# Binder design notes: a helical minibinder against the AllR repressor

The site on AllR, an HTH-type transcriptional repressor from Alteromonadales, poses a mixed chemical problem. Much of it is greasy, built from aliphatic and aromatic side chains on several helices, and a binder has to cover that surface with nonpolar groups of its own. Acidic and basic residues are scattered around it, so any charge the binder brings must face the right partner. The binder is a 94-residue helical minibinder. Everything here, structures and outcomes alike, is computed rather than measured in an assay, and whether any of these designs really binds is unknown.

Target sequence (the protein may be longer than this domain): MTNPLKRIQSVERAFSLLEAIAQLGGSARLNQLVEYCELNKTTAHGLLNTLVNLGYAERSETHYTLGARLTTLSEPINFQHQQIRVRFQSI

Starting binder sequence: SEELEKKIEKLIEAVKEALDEMPEDDPDREQIEALLEIVEEVKEGPSLKTLIKLSLAADIIMESNADYEQIIPIKDAAEKLIPAMKEELKEQSS

In the starting model, binder helix 3 supplies most of the interface. I52 lies against target F15, L70 and F88, L56 against A14 and Y56, and A57 against V11. Around them, binder K53 forms a salt bridge with target E12, and binder D59 forms one with target R69. Helices 2 and 4 add contacts at the edges. Each design below changes the current lead, which is replaced only when a design is predicted to be better.

## 1. I38M + E41A + L89D

I38M and E41A on helix 2, joined by L89D on helix 4, come out behind in the prediction, so the starting design remains the current lead. I38 touches target V11 only lightly, whereas M38 lies against I8. E41 sits near target E12, an unfavorable pairing of like charges, and A41 removes it without making a steady contact. Position 89 has no steady contact before or after. The pose also shifts: binder E79 gains a salt bridge with target R69, but S55 loses its hydrogen bond to R69 and K86 its contact with L73. The three replacements come together, so the loss cannot be assigned to any one of them.

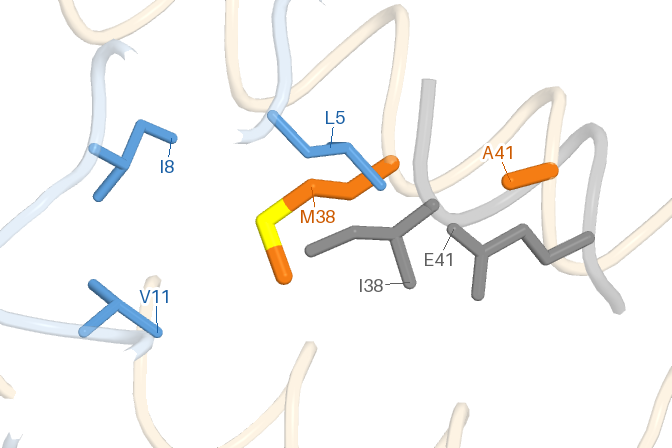
I38M and E41A, with the old side chains in gray, the new ones in orange and target residues L5, I8 and V11 in blue. These views use one predicted model apiece and draw its polar contacts as dashes; only those that persist from model to model count as bonds in the text.

## 2. E63P

E63P, late in helix 3, is predicted to be tolerated, with no real change; the current lead stays. E63 lightly touches target T50 and L54, and P63 has no steady contact. The pose shifts, and two neighbors lose hydrogen bonds: binder S55 to target R69, and the backbone of binder L56 to target Y56. The contacts alone do not explain why these losses cost so little in the prediction.

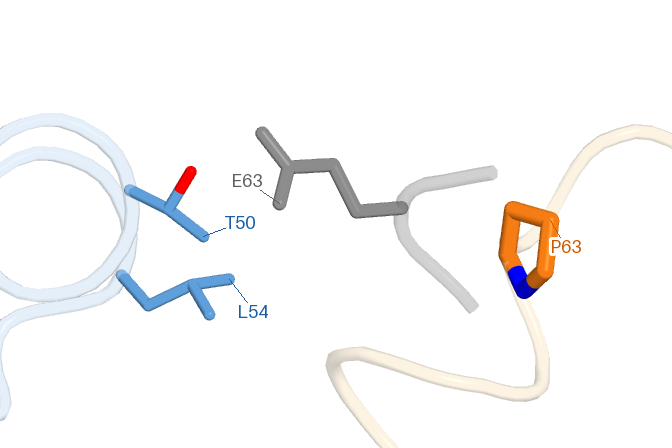
E63P, with target residues T50 and L54.

## 3. I60K

I60K, on helix 3, is predicted to be severely damaging, and the current lead is kept. I60 makes light contact with target V11 and L54, both nonpolar. With K60, the model no longer settles on a trustworthy placement of the binder, so there are no new contacts to interpret. A likely reason is that a charged lysine suits this greasy neighborhood poorly.

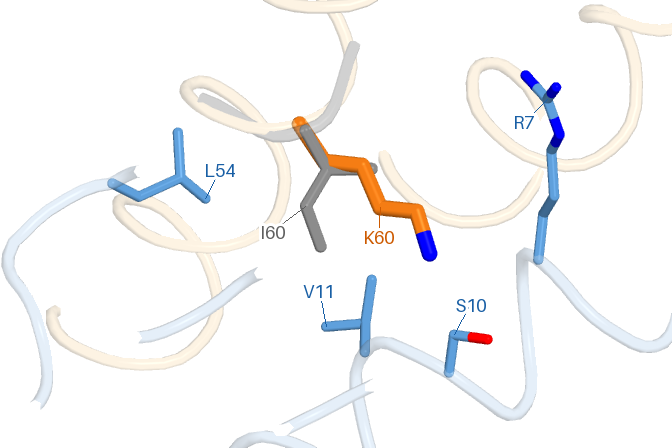
I60K, laid onto the earlier design's pose, with target residues R7, S10, V11 and L54.

## 4. I60M

At the same position, I60M is predicted to improve binding, and this design becomes the current lead. In place of I60's light touches on target V11 and L54, M60 makes fuller contact with S10, V11 and A14, in a somewhat shifted pose. Methionine is long and nonpolar, so it probably reaches more of this surface without bringing a charge into it. That reading also fits the poor prediction for lysine, which is long but charged.

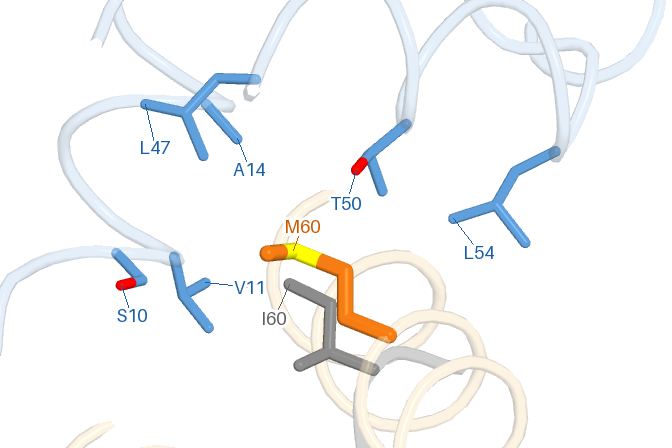
I60M, with target residues S10, V11, A14, L47, T50 and L54.

## 5. L56F + D59S

L56F + D59S, both on helix 3, has a strongly negative predicted effect, and the current lead does not change. In the lead, L56 lies among target A14, F15, L51 and Y56, and its backbone hydrogen-bonds to Y56. D59 touches L54 and Y56, hydrogen-bonds to Y56 and forms a salt bridge with R69. With both replaced, the model gives no reliable pose. Serine has no charge to pair with R69, which may contribute, but the bulkier phenylalanine could be equally to blame; the pair does not separate them.

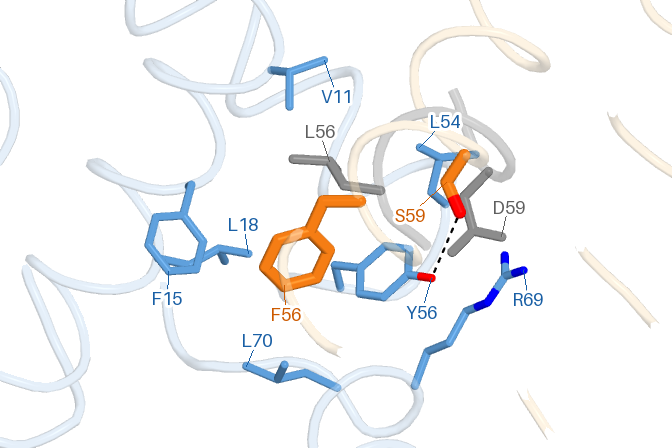
L56F and D59S, with target residues V11, F15, L18, L54, Y56, R69 and L70.

## 6. E30D

E30D, on helix 2, leaves the prediction essentially unchanged, so the lead carries on as it was. E30 brushes target R7, I8, Q9 and S10; D30 makes similarly slight contact with K6 and Q9. Aspartate keeps the negative charge on a shorter side chain, and since the contacts are weak in both versions, little seems to depend on the difference.

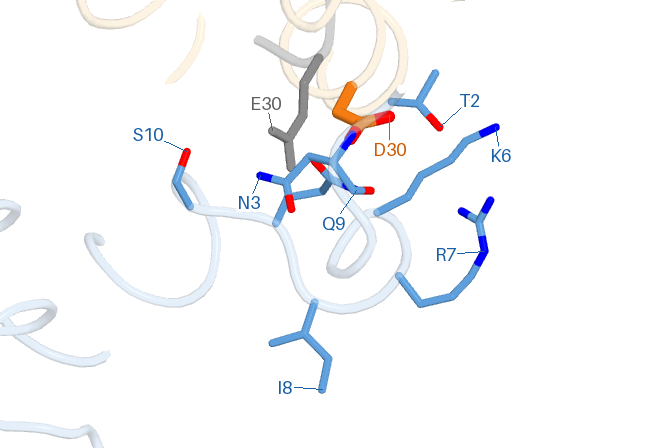
E30D, with target residues T2, N3, K6, R7, I8, Q9 and S10.

## 7. S93N

S93N, near the end of helix 4, is predicted to be neutral, and the current lead is retained. S93 makes slight contact with target I77, and N93 adds an equally slight one with R87. Both side chains are polar and uncharged, so the replacement changes the local chemistry very little.

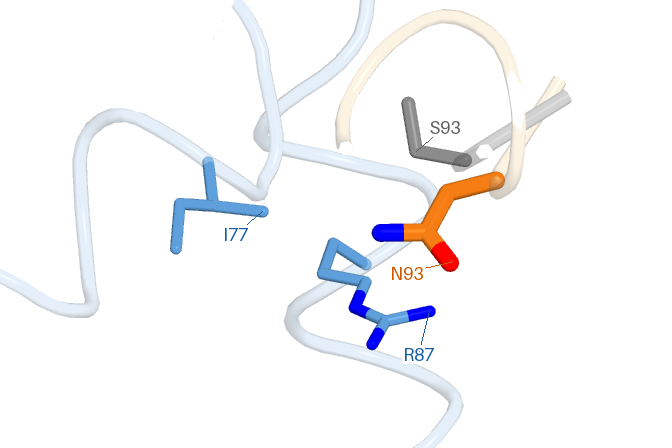
S93N, with target residues I77 and R87.

## 8. E37Y

E37Y, on helix 2, neither gains nor loses appreciably in the prediction; the lead is unchanged. E37 has no steady contact with the target, while Y37 lies against I8. An added contact would seem useful, yet the prediction gives it no clear credit. Perhaps this edge of the site contributes little, though the contacts do not settle the matter.

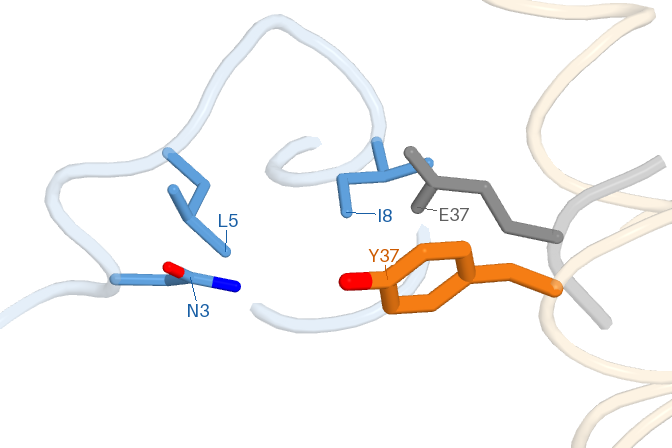
E37Y, with target residues N3, L5 and I8.

## 9. I52P + A57N + L89F

I52P + A57N on helix 3, together with L89F on helix 4, is predicted to be highly damaging, and the current lead stays in place. I52 covers target F15, L70 and F88, A57 rests on V11, and L89 touches I77. After the replacements, no dependable pose remains. Proline tends to disrupt a helix and asparagine is polar where alanine met a greasy residue, so both are plausible causes, but the three changes are not tested separately.

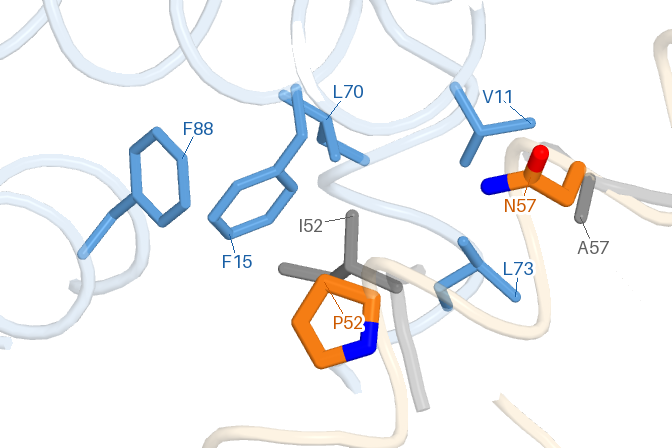
I52P and A57N, laid onto the earlier design's pose, with target residues V11, F15, L70, L73 and F88.

## 10. E33L + A34L + S55A

E33L + A34L on helix 2, with S55A on helix 3, is predicted to be tolerated as a set, at about the level of the current lead, which is not replaced. L33 finds no steady contact, as E33 did not. L34 turns A34's light touch on target V11 into a fuller one. A55 gives up the side-chain hydrogen bonds of S55 to target Y56 and R69, but keeps the backbone hydrogen bond to Y56 and the contact with L73. Elsewhere, binder L51 and I82 now meet L73, while binder K75 comes near the like-charged R69. Gains and losses may offset one another, though their separate weights are unknown.

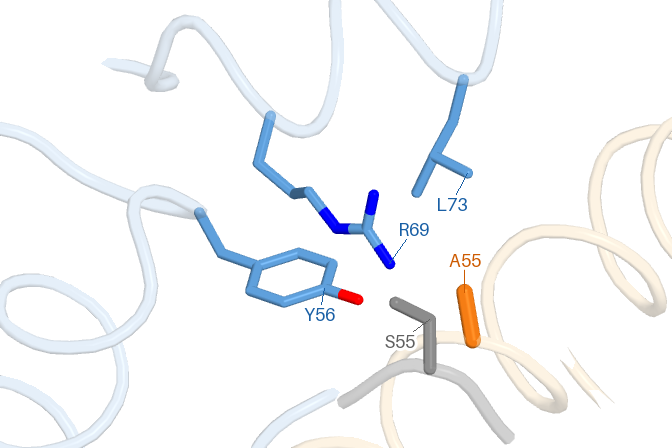
S55A, with target residues Y56, R69 and L73.

## 11. A34G + S64Q

A34G on helix 2 and S64Q on helix 3 make no meaningful difference to the prediction, and the current lead holds. A34 lightly touches target V11; G34 lightly touches I8 instead. Position 64 has no steady contact in either version. Binder I82 gains contact with L73, and K75 again approaches R69, a pairing of like charges. With such slight contacts at the replaced positions, a flat result is unsurprising.

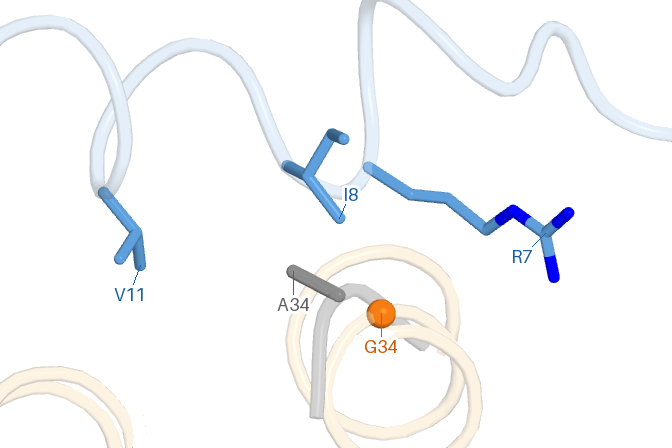
A34G, with target residues R7, I8 and V11.

## 12. Q31L + K49R + M85L

Q31L on helix 2, K49R on helix 3 and M85L on helix 4 together come out ahead in the prediction, and the combination becomes the current lead. The clearest new contact is at position 49: both K49 and R49 lie against target F15, but R49 also forms a salt bridge with E19. L31 gains slight contact with S10 and V11, position 85 stays without a steady contact, and binder K86 now also touches P76. The salt bridge is a reasonable candidate for the gain, but no design here isolates it.

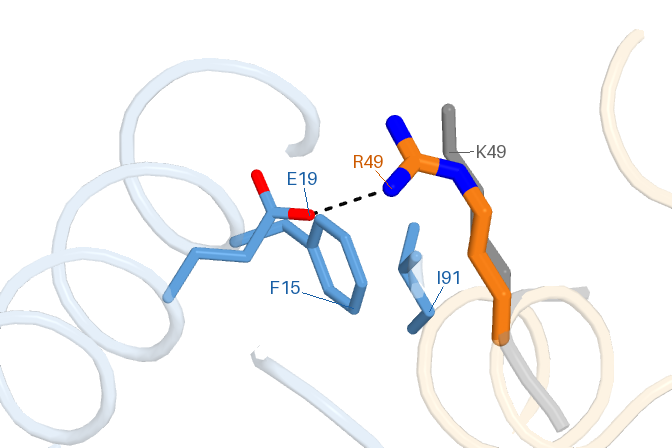
K49R, with target residues F15, E19 and I91.

## 13. R49L + L56M

R49L + L56M, both on helix 3, is predicted to impair binding, so the current lead remains. L49 still lies against target F15 but cannot form the salt bridge with E19. M56 keeps its contacts with A14, F15 and Y56 and its backbone hydrogen bond to Y56, trading V11 and L51 for L18. Binder E30 gains contact and a hydrogen bond with S10, which does not rescue the prediction. Losing the charge pairing with E19 may matter, but L56M could share the blame.

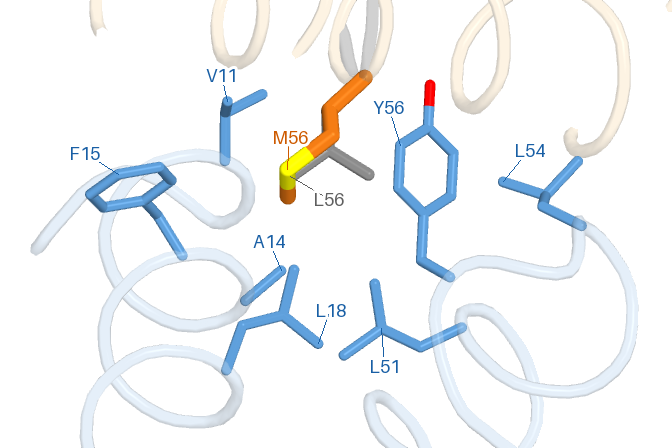
L56M, with target residues V11, A14, F15, L18, L51, L54 and Y56.

## 14. A58V + K86Q

A58V on helix 3 and K86Q on helix 4 are together predicted to be advantageous, and this design takes over as the current lead. Neither A58 nor V58 has a steady contact with the target. The side chain of K86 hydrogen-bonds to the backbone of target T72 and touches L73 and P76; that of Q86 hydrogen-bonds to the backbone of L73 and keeps only the contact with P76. This looks more like an exchange than a gain, so the contacts do not explain the improvement.

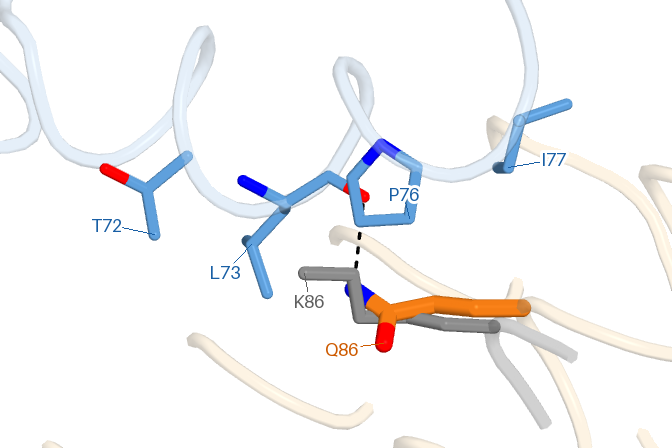
K86Q, with target residues T72, L73, P76 and I77.

## 15. S64Q + Q92M

S64Q on helix 3 and Q92M on helix 4 are predicted to be neutral together, leaving the current lead as it is. Neither position has a steady contact with the target before or after. That absence probably accounts for the flat result.

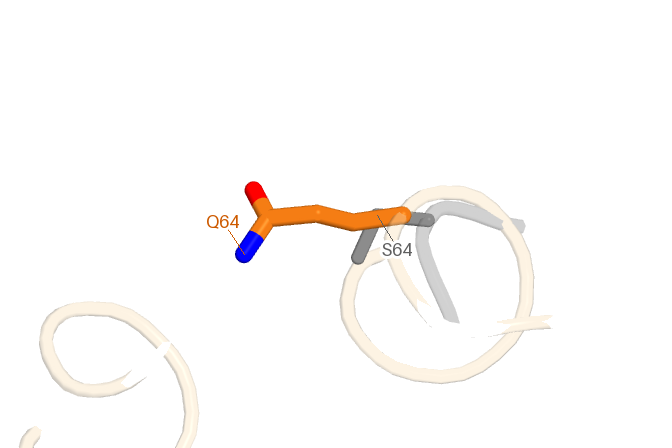
S64Q, with no target residue close enough to be drawn.

## 16. S55A

S55A, on helix 3 and this time alone, is predicted to be tolerated, and the current lead is not displaced. The side-chain hydrogen bonds to target Y56 and R69 disappear, while the backbone hydrogen bond to Y56 and the contact with L73 remain. Binder S93 also gains a hydrogen bond to the backbone of I77. The retained contacts may be enough here, in line with the earlier set that included S55A.

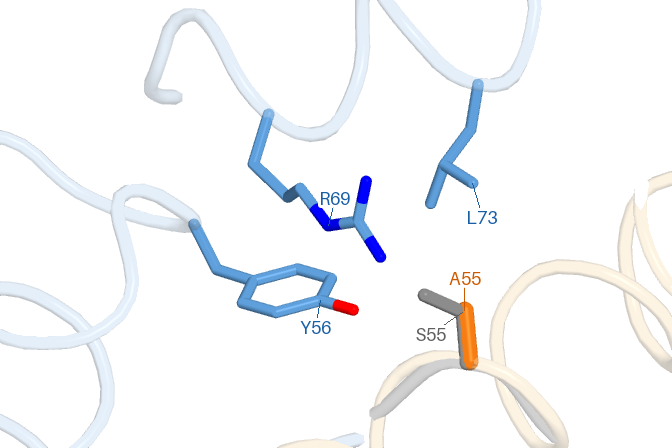
S55A, with target residues Y56, R69 and L73.

## The overall best

The best design is the one made by A58V + K86Q, which also carries I60M, Q31L, K49R and M85L. It is predicted to be far better than the starting design, with a confidently modelled interface.

Final binder sequence: SEELEKKIEKLIEAVKEALDEMPEDDPDRELIEALLEIVEEVKEGPSLRTLIKLSLAVDMIMESNADYEQIIPIKDAAEKLIPALQEELKEQSS

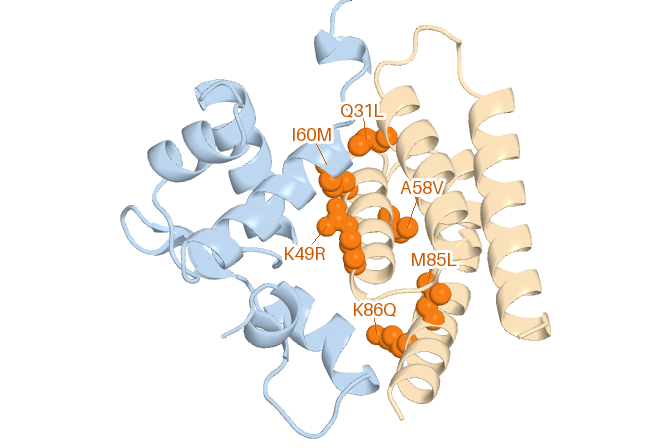
The whole final complex, target in pale blue and binder in pale orange, with the side chains that differ from the start as orange spheres.

## What this target wants from a binder

The predictions favor a helix that presents a nonpolar face to the target, with charges placed at its margins. Binder I52, L56, A57 and M60 carry that face, meeting target V11, A14, F15, L70 and F88. Position 60 gives the clearest lesson, because it is tested alone: long, nonpolar methionine is favored over isoleucine, and lysine is strongly disfavored.

Charges should match their partners. In the final model, binder R49 pairs with target E19, K53 with E12 and D59 with R69. Designs that lose the pairing at 49 or 59 fare worse, but each also changes L56, so the evidence is suggestive only. K53 is never varied.

Some positions are forgiving. The side-chain hydrogen bonds of S55 appear dispensable, and E30, E37 and S93 each accept the single replacement tried. Changes at 34 and 64 are tolerated within their combinations.

The predictions advise against a charge at position 60 and call for caution with proline or polar residues in the middle of helix 3, where the evidence comes from a combined design. Proline at 63, late in the same helix, is tolerated. An added contact at the edge, as with E37Y, is no assurance of a better prediction.